# Mutations in a minibinder against a Ty1/copia-type reverse transcriptase domain-containing protein

The target is a reverse transcriptase Ty1/copia-type domain-containing protein from rosids.

Target sequence: MRDQGEPFSDPERYRRLVGKLIYLTITRPDLSYPVGVVSQFMQNPHVDHWNAVIRILRYIKGNPGHGLLYEDKGSTQIEGYCDADWAGSPIDRRSTTGYCVLLGGNLISWKSKKQSVVARSSAEAEYRSMSLTTCELVWIKQLLQELKFCGNESLKLYCDNQVAIHIASNPVFHERIKHIEIDCHFIREKLLTKELVTKFVNSNEQLGDIMTKSLRGPRIQFICSKLGAYDLYAPA

Starting minibinder, 78 residues: MKQKKLKKILEKGQDEWMDAYDKYWLKAVKGLDKLRKKGASREKYDKVLRDFVRKFGKSFDKNRKKMKKELAKVRKER

This is the structural model for those sequences.
């Protein structure tokens, strides 16, 4: 979202409200991406940015107490969904990395982060996202093993870009080494040791979209139901 | 309460390994670009890639050990 339209008349109100929304993203993965977008304009907000904030508030009011509820589902499988929104930033055309990590079907980690370098293709953007998600999966598994909370099962990484999965699994020599080889080299080591397996997921079932895209209510509700996000104020 | 404290500890560790990844990734990018301008051998390219994994891996493990200590403190408090 860019600077568009008239400047918003009360920028301090914008900053206070967005600051509170940023705090909510700690327990609301569904807010991580849209709040991240509006937080980019805290110095010079415009009316369009304010309208986006209002849309977030309407969404929150429609889903009050929507948050994470952890259930014991009997599994200790660690799974990750990664996605990238290639050149989606309206400010600098940088891609956004989004991921969700589940333990036994419960969401335990998520992130929405702009990539540090502009990706030159959707495949490059996806490799960066796959590599970062792999790091998070390994990070979480190693910490949970110290706590005796999970076993030695392979980590699963879901991605909706078949080209990215193919290149990560089947490295091909190129006469010119591209920057993607850095990310691919890291992922490949984990695949070769079978610490990690990659899986294709259709875009319809890409849970990581909530971290990389502006979504409409029905889609958000679908993803939140798969992530185990429930009304925290429901009767006991 | 316990859940919020654990989440903050994990998020801090996540931020730290992400910063380290970006740091060593950018160093590897510069190394590959320099080698490409010189027409370097494949072996030198592979060394840059191996150095990235090794250096990031050391940083990653150091951060993990630090976070293990923080998590152990939370466990002892409850």
């Amino acid at each position: 979202m860019r600077d568009q339209g008239e400047p918003f008349s009360d920028p301090e109100r914008y900053r206070r409200l967005v600051g509170k929304l940023i705090y909510l993203t700690i327990t609301r993965p569904d807010l991580s991406y849209p709040v991240g977008v509006v937080s980019q304009f805290m110095q010079n907000p415009h009316v369009d940015h304010w309208n986006a904030v209002i849309r977030i508030l309407r969404y929150i009011k429609g889903n009050p107490g929507h948050g994470l509820l952890y259930e014991d589902k009997g599994s200790t499988q660690i799974e990750g969904y990664c996605d990238a929104d290639w050149a989606g930033s309206p400010i600098d055309r940088r891609s956004t990395t989004g991921y969700c990590v589940l333990l036994g079907g419960n969401l335990i980690s998520w992130k929405s982060k702009k990539q540090s370098v502009v990706a030159r293709s959707s495949a490059e953007a996806e490799y960066r996202s796959m590599s970062l998600t792999t790091c998070e999966l390994v990070w979480i598994k190693q910490l949970l093993q110290e706590l005796k909370f999970c076993g030695n099962e392979s980590l699963k990484l879901y991605c909706d870009n078949q080209v990215a999965i193919h290149i990560a699994s089947n490295p091909v020599f190129h006469e010119r080494i591209k920057h993607i080889e850095i990310d691919c080299h890291f992922i490949r080591e984990k695949l070769l040791t079978k610490e990690l397996v990659t899986k294709f997921v259709n875009s319809n079932e890409q849970l990581g979209d909530i971290m990389t895209k502006s979504l409409r209510g029905p889609r958000i509700q679908f993803i939140c139901s798969k992530l185990g996000a429930y009304d925290l104020y429901a009767p006991a | 309460m316990k859940q919020k404290k654990l989440k903050k500890i994990l998020e801090k560790g996540q931020d730290e390994w992400m910063d380290a990844y970006d740091k060593y990734w950018l160093k590897a990018v510069k190394g590959l670009d320099k080698l490409r301008k010189k027409g370097a051998s494949r072996e030198k390219y592979d060394k840059v890639l191996r150095d990235f994994v090794r250096k990031f891996g050391k940083s990653f493990d150091k951060n993990r050990k630090k976070m293990k200590k923080e998590l152990a403190k939370v466990r002892k408090e409850r």

The binder's two helices lie across target helices bearing Leu132, Cys135, Trp139 and Leu143, and Ile182, His185 and Phe186. Target strand residues Tyr99, Lys111 and Lys113 border the site. All structures and effects described here are computational predictions for this interface, not measurements.

## Step 1: Phe60Val

The bottom line on Phe60Val is much poorer predicted binding. In the starting design, Phe60 on helix 2 rests against target Cys135, Val138 and Trp139. The variant cannot be placed reliably, probably because valine is too short to cover this hydrophobic patch. Phe60 stays.

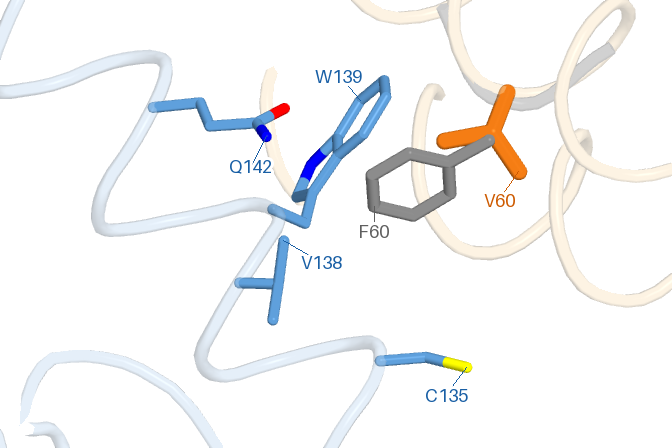
Phe60Val laid onto the earlier pose near target Cys135, Val138, Trp139 and Gln142, with the old side chain gray, the new one orange and target residues blue. Each close-up shows one of several predicted models, with close polar atoms joined by dashes; the text counts only contacts that most of the models share.

## Step 2: Val29Gln

The modeled complex suggests that Val29Gln tightens binding relative to the starting design. This helix 1 position trades contact with target His179 for Ile182. Binder Tyr21 gains packing on target Ser131 and Phe186, and binder Leu32 on Glu181, while binder Lys7 and Gln14 lose some contacts. The benefit may come from this wider resettling. The variant becomes the current lead.

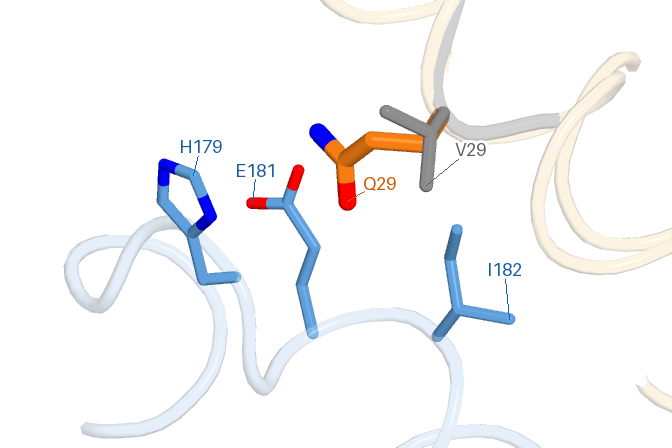
Val29Gln near target His179, Glu181 and Ile182, with the old binder laid onto the new pose.

## Step 3: Leu6Gln

When introduced into the current lead, Leu6Gln has essentially no effect on predicted binding. Neither side chain at this helix 1 position touches the target consistently, which probably explains the tolerance, although binder Lys7 loses contact with target Ile26. Leu6 is retained.

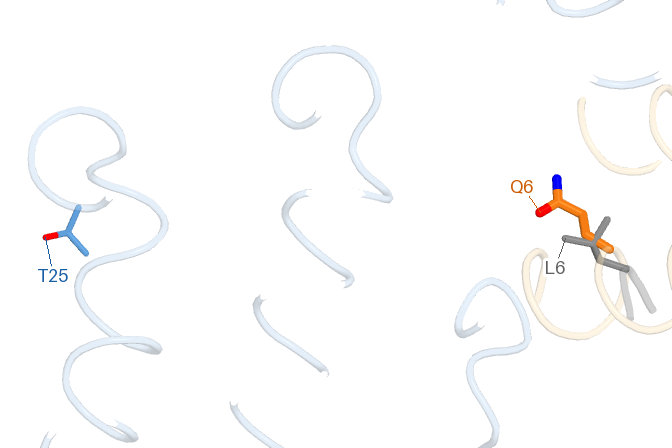
Leu6Gln near target Thr25.

## Step 4: Gln29Met

For Gln29Met, the prediction is poorer binding. Methionine keeps the contact with target Ile182 and adds His179, and binder Tyr45 gains target Arg176. These additions do not explain the decline, though a polar amide may suit this spot better than nonpolar valine or methionine. Gln29 stays.

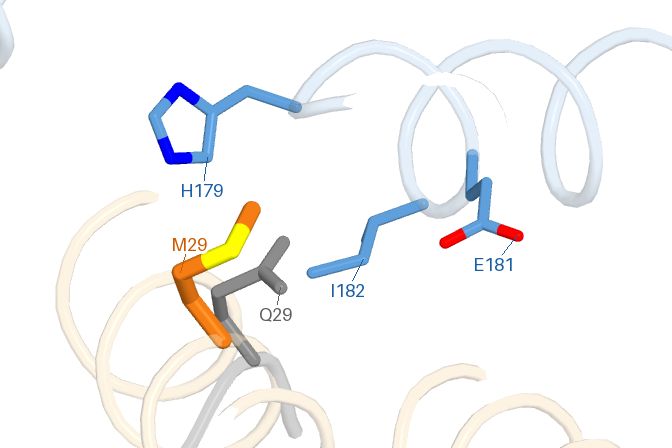
Gln29Met near target His179, Glu181 and Ile182.

## Step 5: Leu32Phe

Modeling suggests that Leu32Phe loosens binding relative to the current lead. Leu32, on helix 1, packs against target Glu181 and Ile182, whereas phenylalanine keeps only Ile182. Among other shifts, binder Arg36 loses its salt bridge to Glu181 and binder Gln14 exchanges a hydrogen bond to target Lys111 for one to Ser109. The ring may be too bulky here, and Leu32 is kept.

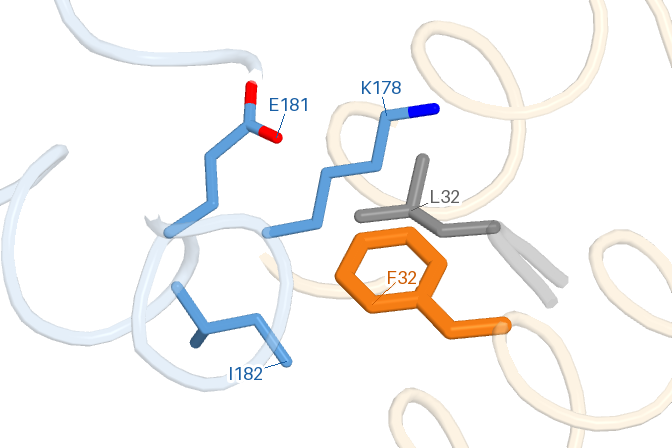
Leu32Phe near target Lys178, Glu181 and Ile182.

## Step 6: Lys68Leu

Introducing Lys68Leu improves predicted binding. On helix 2, the lysine forms a salt bridge with target Glu146. Leucine gives up that bridge but still packs on Glu146 and also reaches target Leu143, while binder Lys7 loses target Ile26. A nonpolar side chain may be worth more here than an ion pair that competes with water. This variant becomes the current lead.

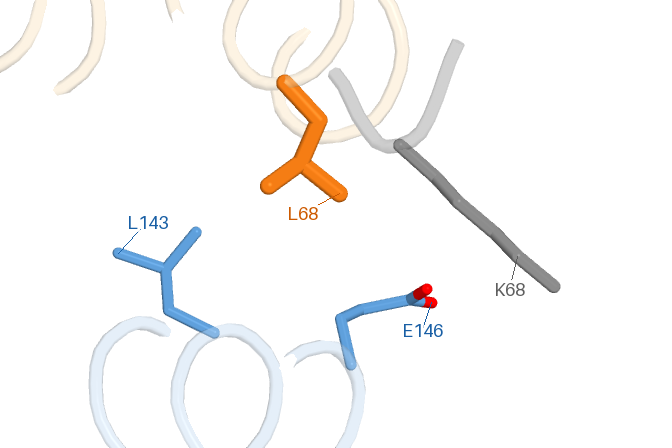
Lys68Leu near target Leu143 and Glu146.

## Step 7: Val53Ser

The upshot of Val53Ser is about the same predicted binding. Valine, on helix 2, only grazes target His185, Phe186 and Glu189. Serine hydrogen-bonds to His185 and Glu189, and the backbone of binder Leu49 also bonds to His185. These bonds may merely replace those made with water. Val53 remains.

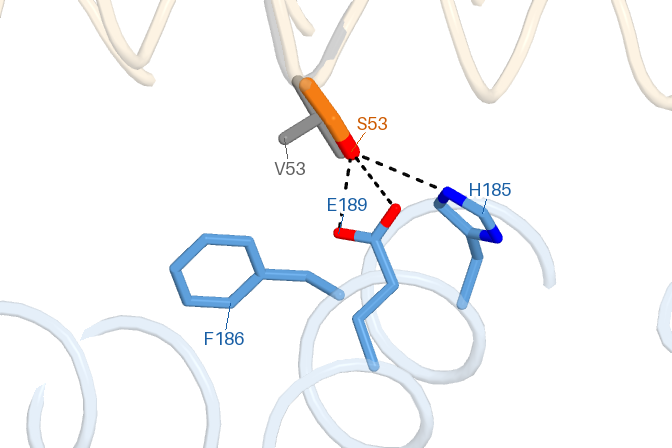
Val53Ser near target His185, Phe186 and Glu189.

## Step 8: Arg36Tyr

The modeled complex suggests that Arg36Tyr leaves binding about level with the current lead. Arg36, on helix 1, forms a salt bridge with target Glu181 but also lies against the like-charged Lys178. Tyrosine replaces both interactions with a hydrogen bond to Glu181, so lost attraction and relieved repulsion may cancel. Arg36 stays.

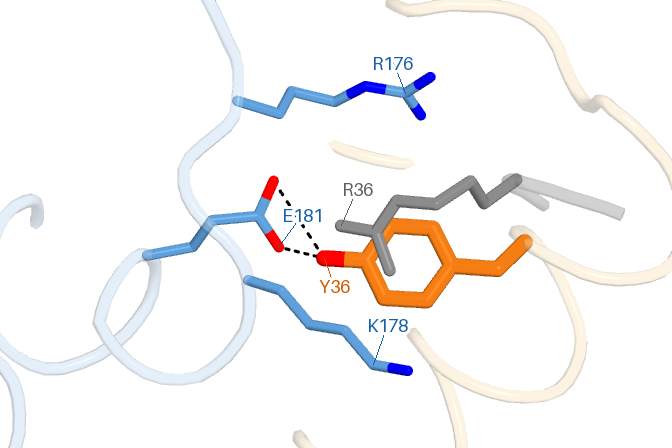
Arg36Tyr near target Arg176, Lys178 and Glu181.

## Step 9: Asp61Gln

In this binder, Asp61Gln is predicted to impair binding. The helix 2 aspartate only brushes target Gln142, whereas the longer, neutral glutamine hydrogen-bonds to it. The contacts do not account for the decline, and Asp61 is retained.

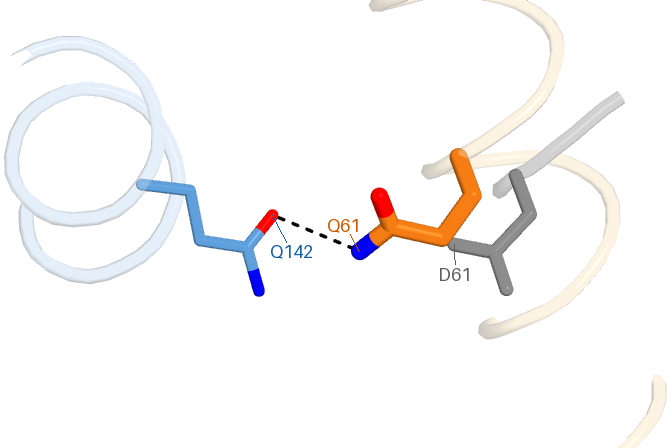
Asp61Gln near target Gln142.

## Step 10: Gln14Ala

The result for Gln14Ala is far poorer predicted binding. From helix 1, Gln14 hydrogen-bonds to target Tyr99, Lys111 and Glu136, while alanine merely grazes Trp139. The pose shifts, with binder Leu10 losing target Ile26 and binder Trp25 losing target Arg128. The amide, both a donor and an acceptor, probably holds the helix in register. Gln14 stays.

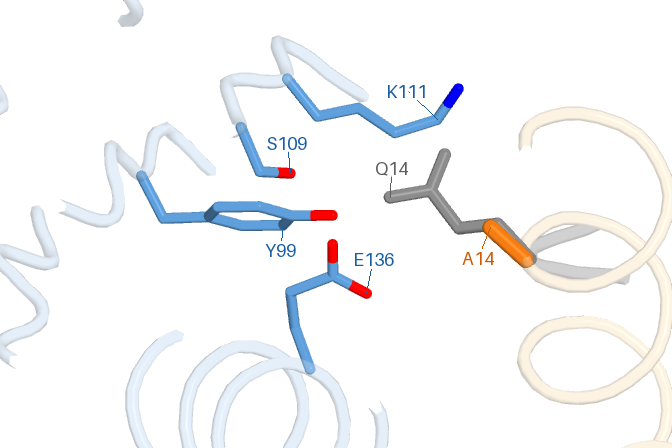
Gln14Ala near target Tyr99, Ser109, Lys111 and Glu136.

## Step 11: Arg36Asn

According to the model, Arg36Asn does not appreciably change binding. The short asparagine makes no lasting target contact, giving up both Glu181 and Lys178. As with tyrosine, this suggests that the arginine contributes little on balance. The current lead is unchanged.

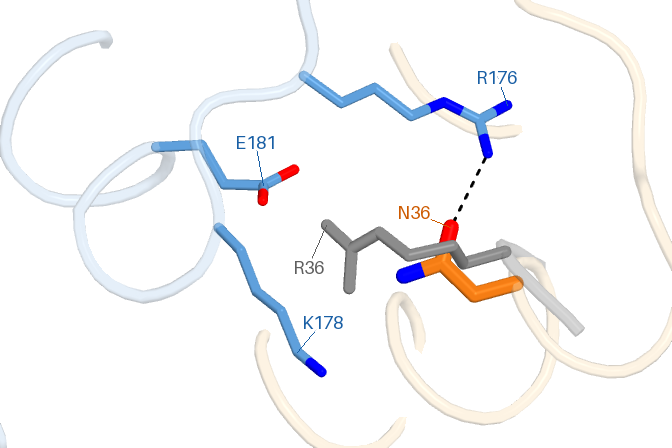
Arg36Asn near target Arg176, Lys178 and Glu181.

## Step 12: Arg36Pro

Placed in the current lead, Arg36Pro impairs predicted binding. Proline lacks steady target contacts, but so does the tolerated asparagine, so distortion of helix 1 is the likelier cause. Binder Leu10, Tyr21 and Leu32 lose target Ile26, Phe186 and Glu181, respectively, although binder Lys4 and Gln14 gain contacts. Proline is not adopted.

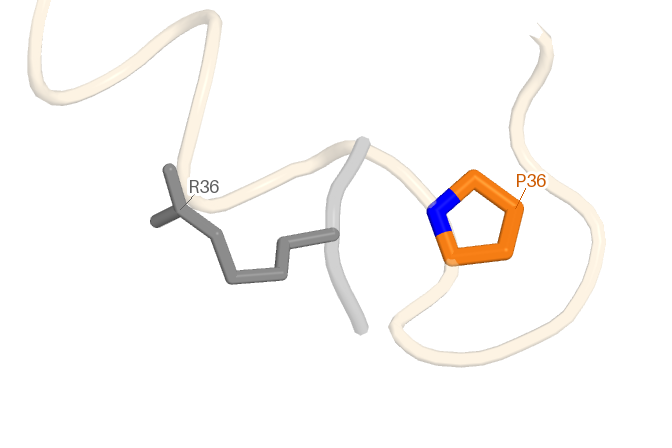
Arg36Pro with the old binder laid onto the new pose, where no target residue is close enough to be drawn.

## Step 13: Arg50Glu

The bottom line on Arg50Glu is essentially unaffected predicted binding. Either side chain on helix 2 only skims target His185, so the position is probably too peripheral for charge reversal to matter. Arg50 remains.

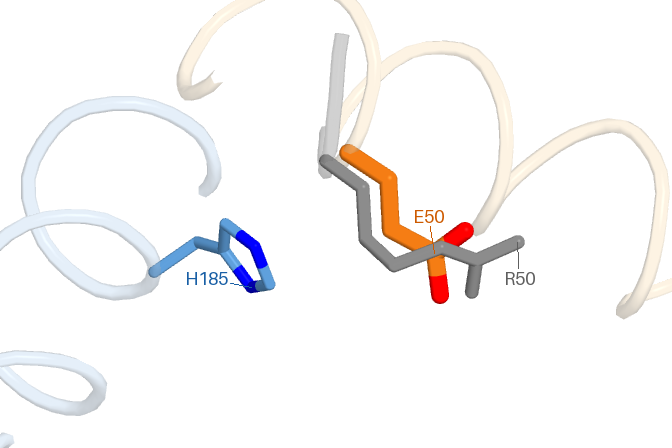
Arg50Glu near target His185.

## Step 14: Asp15Asn

The modeled complex suggests that Asp15Asn binds about as well as the current lead. The helix 1 salt bridge to target Lys111 dwindles to a glancing contact. That ion pair appears dispensable, unlike the neighboring binder Gln14 network. Asp15 is kept.

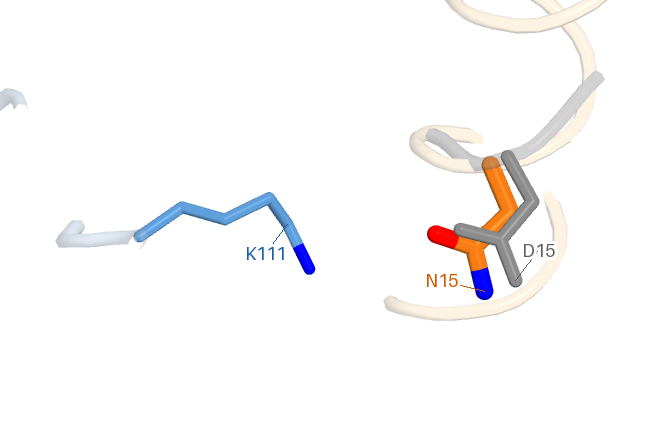
Asp15Asn near target Lys111.

## Step 15: Arg64Leu

When introduced into this binder, Arg64Leu has little effect on predicted binding. On helix 2, leucine preserves the arginine's packing on target Trp139 and Gln142 but loses the Gln142 hydrogen bond and Glu146 salt bridge. Both it and binder Leu68 lose target Leu143. The retained packing may be what counts, and the Leu143 contact alone may not explain the benefit of Lys68Leu. Arg64 stays.

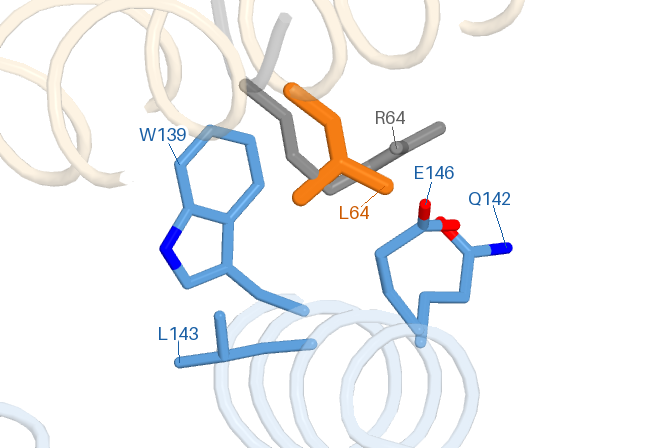
Arg64Leu near target Trp139, Gln142, Leu143 and Glu146.

## Step 16: Phe52Leu

For Phe52Leu, the prediction is much poorer binding. Phe52, on helix 2, lies against target Ile182 and Phe186, and with leucine no dependable pose emerges. Hydrophobicity alone seems insufficient, and the ring's size and flat face are probably needed. Phe52 is retained.

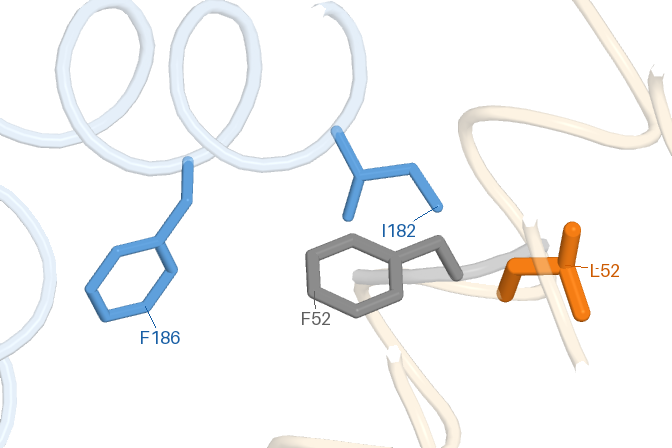
Phe52Leu near target Ile182 and Phe186.

## Step 17: Leu32Asn

Modeling suggests that Leu32Asn greatly loosens binding relative to the current lead. Leucine's packing on target Glu181 and Ile182 gives way to marginal contact with Lys178 and Ile182. Among other changes, binder Gln29 loses Ile182, binder Arg36 loses Glu181, and binder Asp46 approaches that like-charged glutamate. Together with Leu32Phe, this implies a preference for a medium-sized aliphatic residue. Leu32 stays.

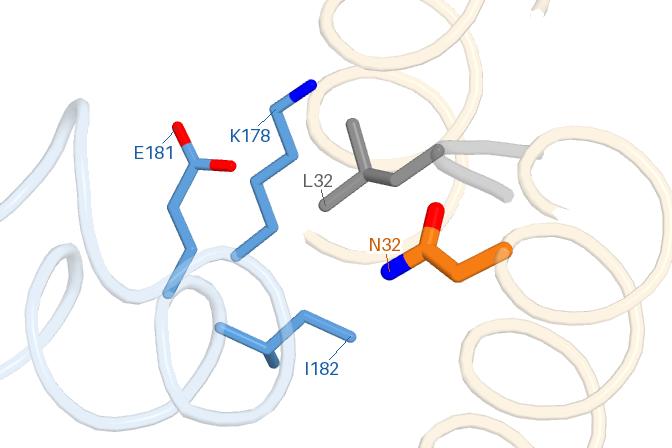
Leu32Asn near target Lys178, Glu181 and Ile182.

## Step 18: Leu49Trp

Introducing Leu49Trp impairs predicted binding. On helix 2, tryptophan keeps leucine's contacts with target Ile182 and His185 and adds Phe186 and Glu189. Binder Trp25 and Gln29 also gain contacts, but binder Tyr21 loses Phe186 and its hydrogen bond to target Ser131, and binder Gln14 loses its bond to target Lys111. The large ring may displace more useful interactions. Leu49 is kept.

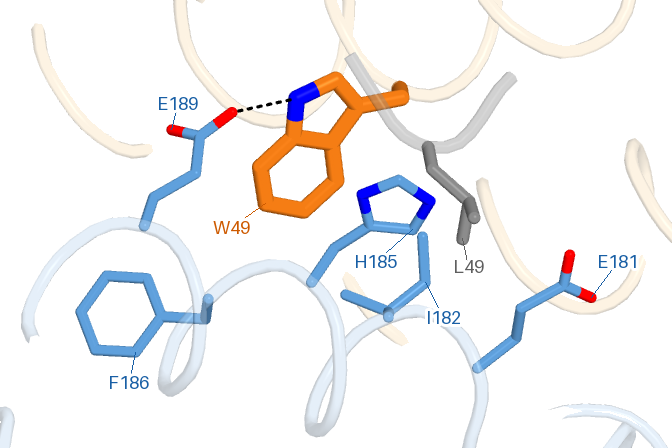
Leu49Trp near target Glu181, Ile182, His185, Phe186 and Glu189.

## Final design

The best design carries Val29Gln/Lys68Leu. It has a confidently modeled interface and is predicted to bind far better than the starting design.

Final sequence: MKQKKLKKILEKGQDEWMDAYDKYWLKAQKGLDKLRKKGASREKYDKVLRDFVRKFGKSFDKNRKKMLKELAKVRKER

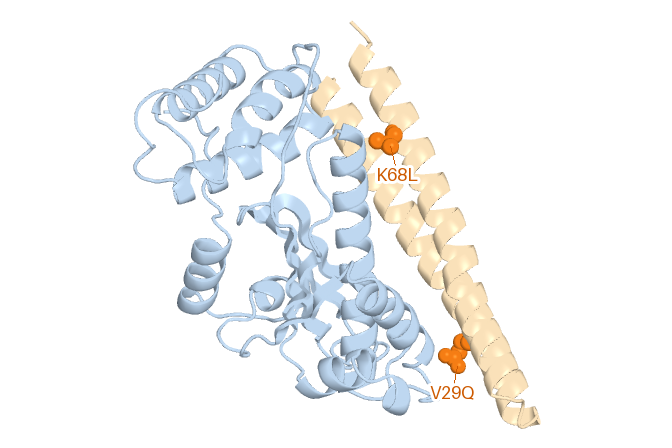
The final complex, with the target pale blue, the binder pale orange and the Val29Gln/Lys68Leu side chains as orange spheres.

## What the target wants from a binder

The predictions favor aromatic rings at binder position 60, against target Cys135, Val138 and Trp139, and position 52, against target Ile182 and Phe186. They also favor glutamine at 14, bridging target Tyr99, Lys111 and Glu136. Around target Ile182, leucine is preferred at binder 32 and 49, and glutamine at 29. Leucine outperforms lysine at 68, beside target Leu143 and Glu146. Binder Trp17, Met18, Tyr21, Trp25 and Phe56 also line the interface, but their importance is untested.

Binder positions 6, 15, 50, 53 and 64 tolerate the replacements tried, as does 36 apart from proline. Individual salt bridges at 15, 36 and 64 appear dispensable, and added hydrogen bonds at 53 and 61 bring no predicted gain. The models argue against shrinking residues 14, 52 or 60, placing bulky rings at 32 or 49, making 32 small and polar, or putting proline into the helix at 36.